# Mutating a helical minibinder against an avidin family protein

The binder covered a surface built mostly of β-strands and their adjoining loops on an avidin family protein from Roseobacteraceae. Valine, leucine, alanine and methionine side chains lay there among small polar and acidic residues.

Target sequence: MRNLILAVALAATPAISETFEETAKGLGTSANEAMPISDSHVVLKTAGSYEMFEVSDGHPLKGASGPCFGSVEVMGADVSGGGVCVFDTATGDKAVMQWHAGGMGEDGALTGEWTVSGGTGKWTGASGGGTFSSLTDASTGKFVNTIEGAITIE

The starting design, a 66-residue minibinder with three helices: MKELSEEDEEIFKQAVEVLKEYLKLKEEYGDDEEAKKEAHKIFRELRERMTKEGAKVLNVLELGIP

Predicted structure:
């Protein structure tokens, strides 16, 4: 009878989740569409494409790319907006992020918050969130986004 | 809601007019690199006349000029 010793060995399965807190830099290009409403109200239909993430090897966003889109409203001194990003990751999985903008940094960046919505494969049960600062060269549309927070992957 | 100063509001209005003019030209003639460069140049000049807080708002507005 070898039943109890085998069951204990199976219970030693390693933990399957990992949390990544490295600050990422995302690089890409945007091409937004302006919709002037009045002399104090403009809506931007935002469209951006992440082309590269500067992160350590093994980070879940290493080698990821894909679109981010949504809207930003400028009303007087207020800036607000939101949307989603859909990334193709290096493993072939989809990763989905939600973003919300509501601030501007001292460097002129658009600032806000992001959360993990999920995705496919390892991203299905993923969670996380944090803050972002998006600095775009308006004449070229090239952006560098600084992404702080945490991502937990199964 | 945060409001711009009266001086910054007037400059912001001018920026919206620049944006409207660029969009009209783009609709009529398509992409024109010289019109795009001129629009960005005017935005730079307008920002120099604003407070730092107003200039941040203009940075966001300028993102509408691809």

Every structure and outcome here reflects a computational prediction of the interface, and none was measured at the bench. Each candidate was made from the incumbent, the best design so far, and compared with it. All mutations were in the binder.

## L4→I + L19→T + E62→D

Together, L4→I + L19→T + E62→D were predicted to be strongly deleterious. In helix 1, L19 had rested against target A34 and P36, which the shorter threonine only grazed. I4 kept target A77 but lost G76, while D62 still met target A138. Thinner nonpolar packing may have been the cost, though no mutation was isolated.

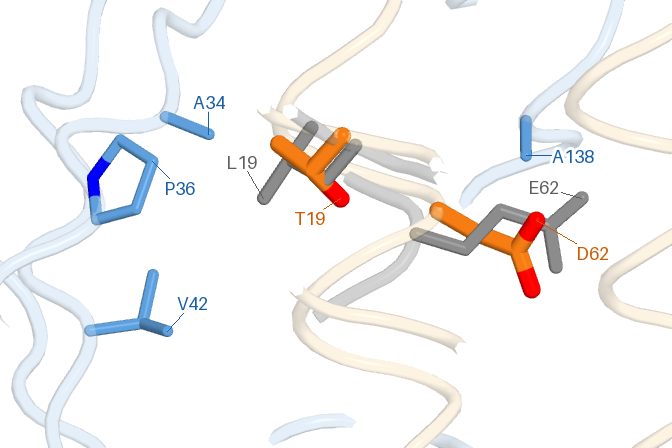
L19→T and E62→D near target A34, P36, V42 and A138, with old side chains in gray, new ones in orange and target residues in blue. The close-ups each come from a single predicted structure, whose polar contacts are dashed; the description keeps to bonds found in a majority of the models.

## H40→Y + V57→S + I65→R

The combination H40→Y + V57→S + I65→R was predicted to be very harmful, and the binder could no longer be placed reliably. H40 in helix 2 had hydrogen-bonded to the backbone of target A138, V57 in helix 3 had met target A77 and M104, and I65 had been peripheral. Serine would suit that nonpolar patch poorly, but the cause remained unresolved.

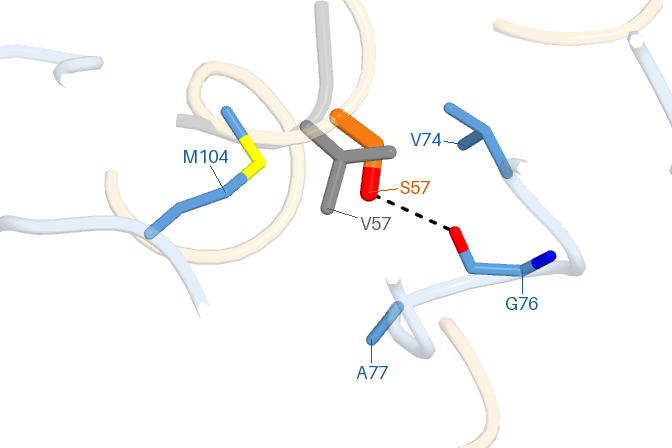
V57→S beside target V74, G76, A77 and M104.

## M1→V + L19→G + K56→Y

M1→V + L19→G + K56→Y was predicted to be harmful. Y56 traded a salt bridge with target E106 for packing against target V79 and L110 and a hydrogen bond to the G103 backbone, while binder V57 and V60 lost target M104. V1 lost target D78. Glycine, which tends to destabilize helices, left position 19 without stable contact. The tyrosine's gains apparently did not offset these losses.

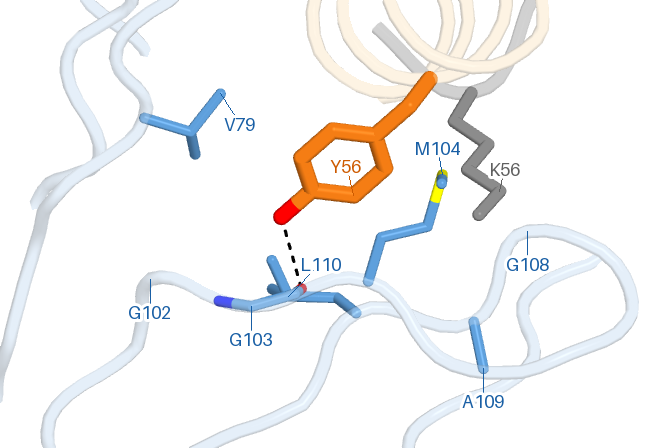
K56→Y among target V79, G103, M104 and L110.

## M1→I + L63→F + P66→R

A large deleterious effect was predicted for M1→I + L63→F + P66→R. F63, in helix 3, still met target T136 but lacked the backbone hydrogen bond that L63 had made to target N32. R66 reached target A31, and I1 had little contact. The missing bond was a plausible but unproven cause.

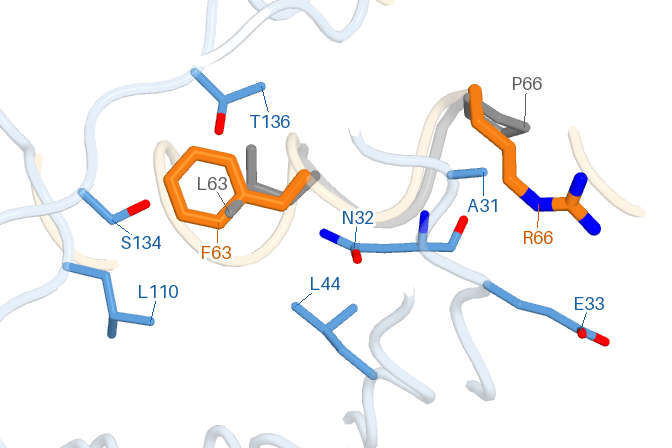
P66→R and L63→F near target A31, N32, L44 and T136.

## K2→E

K2→E was predicted to be neutral. This N-terminal loop residue lost its backbone hydrogen bonds to target A77 and D78 and brought a negative charge near D78. Those bonds therefore seemed dispensable, but the starting design remained the incumbent.

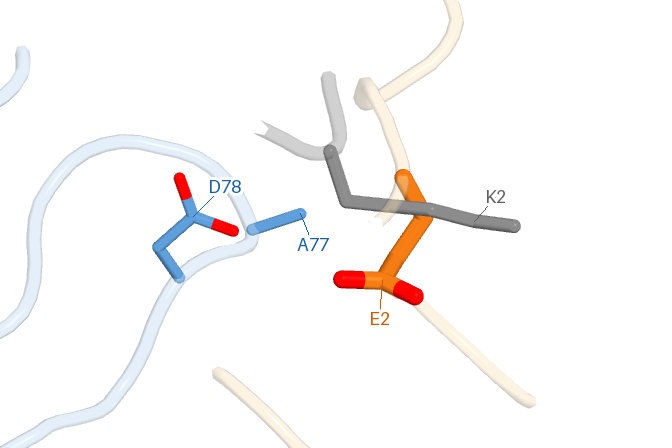
K2→E beside target A77 and D78.

## K2→M + F12→H + H40→M

For K2→M + F12→H + H40→M the prediction was severely harmful, with no dependable binding arrangement. F12 in helix 1 had lain against target D39, S40 and V74. H40 had been replaced in the other unplaceable candidate too, which cast suspicion on its loss without isolating it.

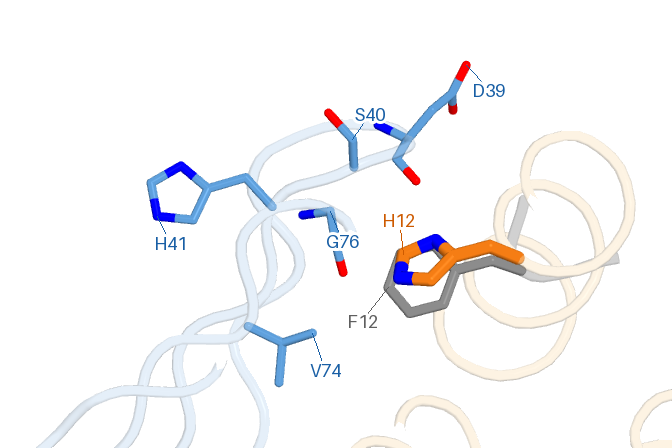
F12→H near target D39, S40, V74 and G76.

## P66→Q

P66→Q was predicted to be beneficial and became the incumbent. The C-terminal proline had only skimmed the target. Glutamine, whose amide both donates and accepts hydrogen bonds, bonded to target S30 and to the backbone of A31 and N32. It probably anchored the binder's tail by satisfying these exposed polar groups.

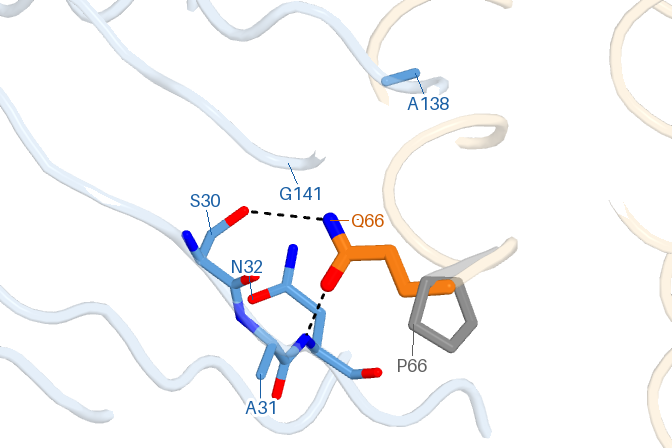
P66→Q beside target S30, A31 and N32.

## M1→V + E3→F + L19→Q

M1→V + E3→F + L19→Q was predicted to be harmless and was not retained. V1 made backbone hydrogen bonds to target A77 and D78, and F3 took over target G76 and A77 from binder L4. Q19 kept target A34 but lost P36 and V42. Leucine was thus not essential here, although the N-terminal gains may have masked a cost.

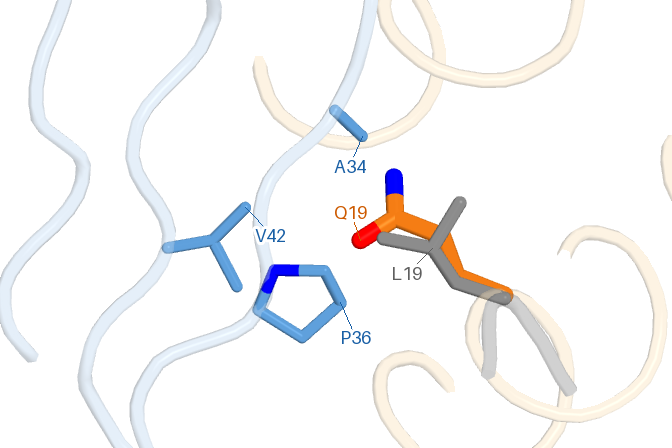
L19→Q near target A34, P36 and V42.

## M1→K

On its own, M1→K was predicted to be neutral. Methionine had been marginal to the interface, and lysine merely brushed target D78, forming no salt bridge despite its opposite charge.

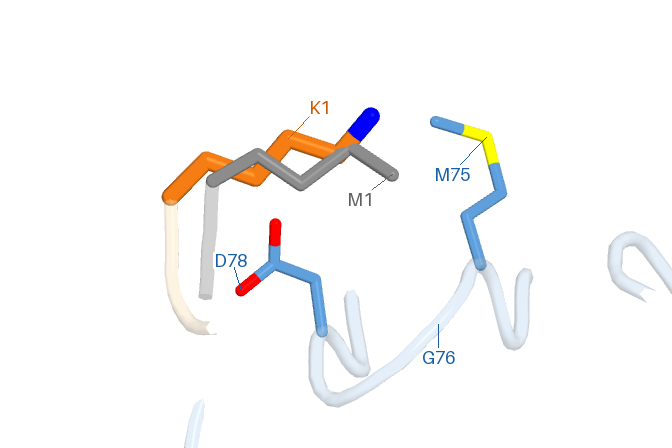
M1→K near target M75, G76 and D78.

## M1→K + E3→Y + G64→M

M1→K + E3→Y + G64→M was predicted to be highly deleterious. K1 and Y3 stayed peripheral. In helix 3, G64 had sat lightly over target A34 and L44, and methionine pressed against both and V42. Meanwhile binder L63 lost its hydrogen bond to target N32, and Q66 its packing there, suggesting that the added bulk displaced neighbouring residues.

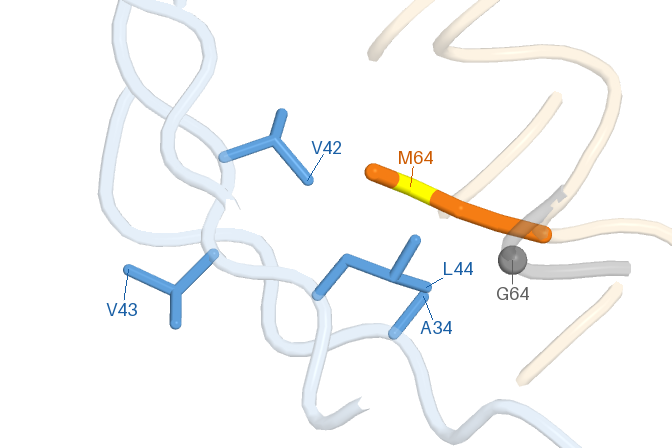
G64→M against target A34, V42 and L44.

## L61→I

The conservative L61→I was predicted to be harmless. This helix 3 position kept target V42 and added V74, while binder V16 lost V42. The valine patch seemed to accept either isomer, and the incumbent stood.

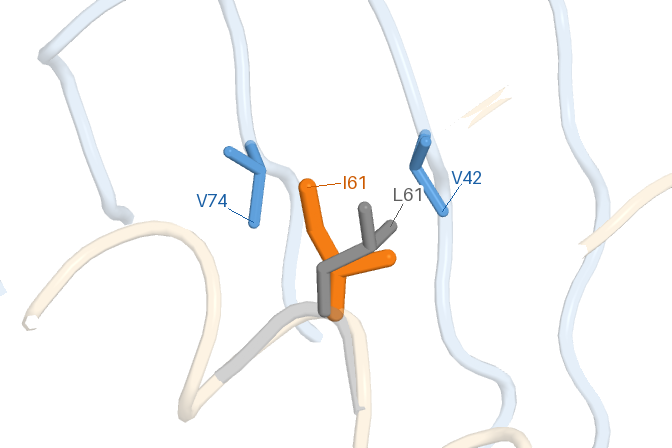
L61→I beside target V42 and V74.

## L63→S

L63→S proved harmful in the prediction. Serine still hydrogen-bonded to target N32 but gave up the leucine's packing against target T136 and A138. Together with the phenylalanine candidate, this suggested that the position needed both nonpolar contact and a well-placed backbone.

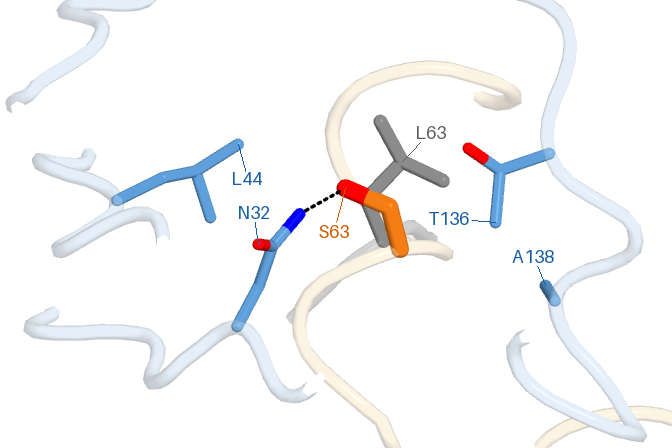
L63→S near target N32, T136 and A138.

## E3→Y

E3→Y was predicted to be neutral, and tyrosine, like glutamate, scarcely reached target A77. Since M1→K had also been neutral alone, G64→M became the likely culprit in their combination.

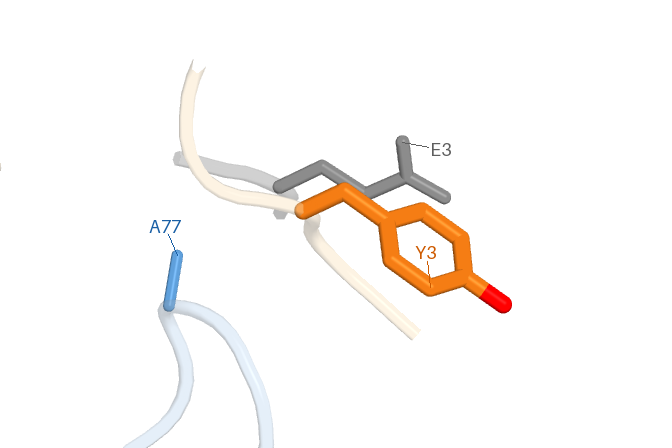
E3→Y beside target A77.

## E6→P + F12→Q + V16→I

E6→P + F12→Q + V16→I, all in helix 1, was predicted to be helpful and became the incumbent, retaining Q66. Q12 gave up target D39 and V74, kept S40 and hydrogen-bonded to the G76 backbone. The larger I16 added target S40 to D39 and V42, and binder L61 gained target V74. Position 6 stayed off the interface. An amide at the polar rim and fuller packing beside it could explain the gain, but their shares were unknown.

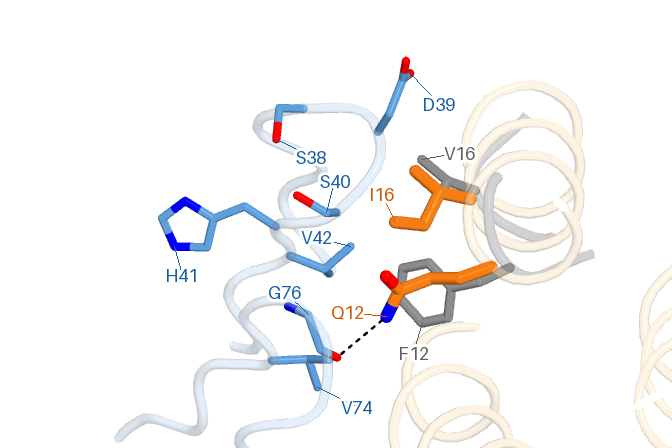
V16→I and F12→Q near target D39, S40, V42, V74 and G76.

## G64→V

G64→V was predicted to be strongly harmful. Valine contacted target N32, E33, A34 and L44, but binder L19 lost target A34, P36 and V42. As with methionine, new contacts here came with losses elsewhere, implying that glycine's lack of a side chain let the helices sit close to the strands.

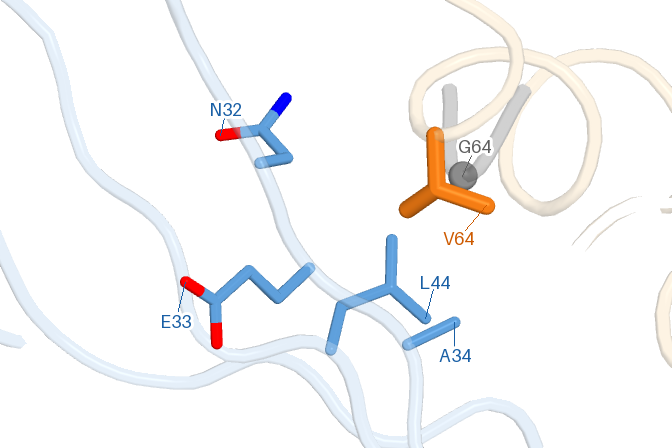
G64→V against target N32, E33, A34 and L44.

## L4→M + K24→R + D31→Y

A neutral outcome was predicted for L4→M + K24→R + D31→Y, and none was carried forward. Methionine covered target G76 and A77 as leucine had, and binder positions 24 and 31 remained away from the target.

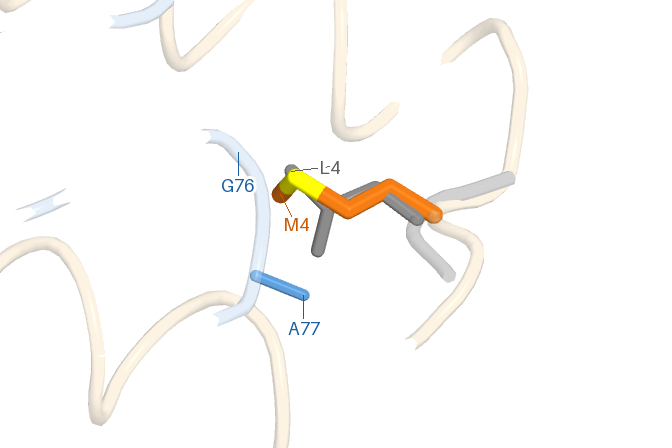
L4→M beside target G76 and A77.

## V60→I

V60→I was predicted to be harmless. In helix 3, isoleucine kept target V74, V79 and M104 and also reached L110. This hydrophobic patch apparently had room for a larger residue without rewarding it, so valine stayed.

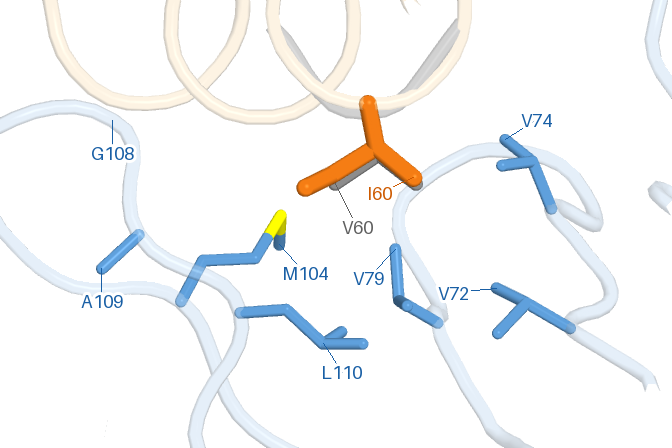
V60→I among target V74, V79, M104 and L110.

## L61→R

L61→R was predicted to be severely deleterious. Arginine still met target V42 and V74 and added hydrogen bonds to the backbone of S40 and G76, but binder Q12 lost its own bond to G76. The guanidinium probably competed with Q12 while bringing a charge to a site suited to leucine or isoleucine.

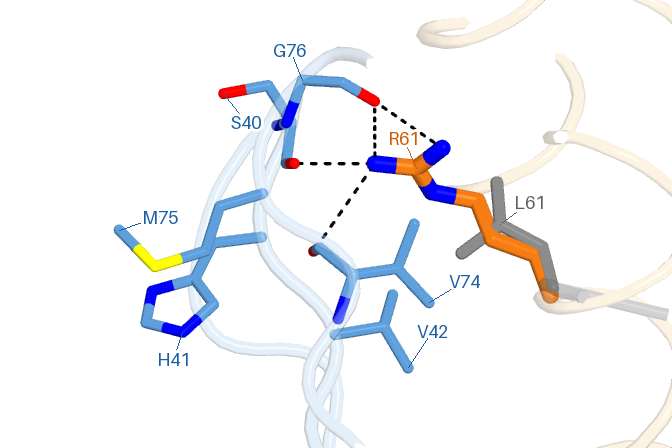
L61→R near target S40, V42, V74 and G76.

## E3→R + K13→A + L23→F

E3→R + K13→A + L23→F was predicted to be deleterious. R3 remained peripheral, but in helix 1, A13 gave up the lysine's salt bridge with target D39, and both F23 and binder L19 lost target P36. Either the lost charge pair or the poorer packing could have contributed.

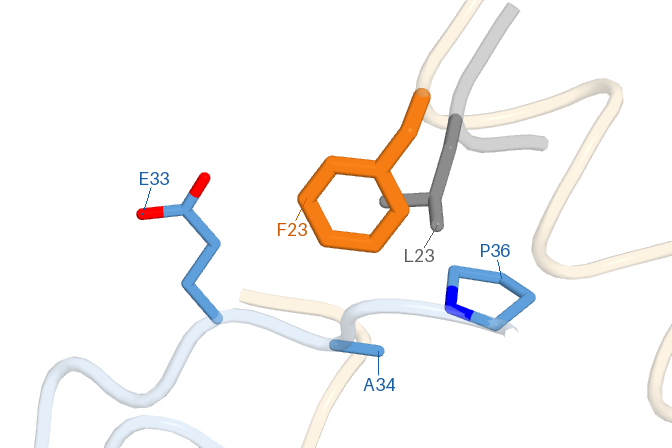
L23→F near target E33, A34 and P36.

## What the predictions favor on this target

The best design carried E6→P + F12→Q + V16→I + P66→Q. It was predicted to improve on the start, with a confidently modelled interface.

Final sequence: MKELSPEDEEIQKQAIEVLKEYLKLKEEYGDDEEAKKEAHKIFRELRERMTKEGAKVLNVLELGIQ

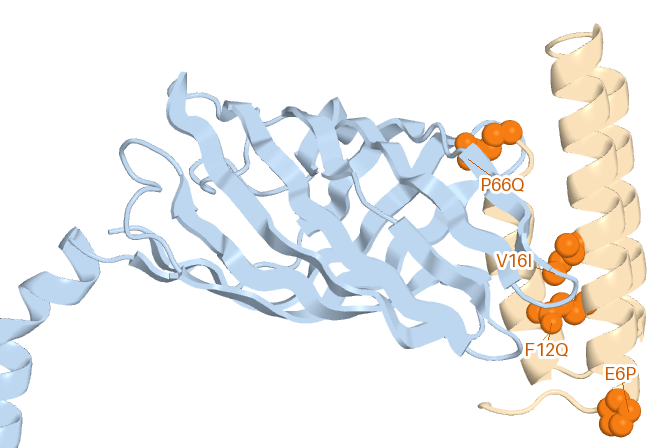
The final complex, with the target in pale blue, the binder in pale orange and side chains that differ from the start as orange spheres.

The predictions favored an aliphatic center. Binder V57, V60 and L61 covered target V42, V74, A77, V79 and M104, with isoleucine tolerated at 60 and 61. Binder I16, L19 and L23 spanned target A34, P36 and V42, and L63 met target T136 while bonding to N32. Position 64 was best left as glycine.

At the rim, they favored glutamine at binder position 66, bonded to target S30 and the nearby backbone. Support for Q12 at target G76, K13 at D39 and H40 at A138 and S139 was weaker, coming only from combined mutations. The binder's first few residues tolerated varied side chains. The changes to avoid were bulk at 64, arginine at 61 and a small polar residue at 63; new contacts were predicted to be a poor trade when they displaced existing ones.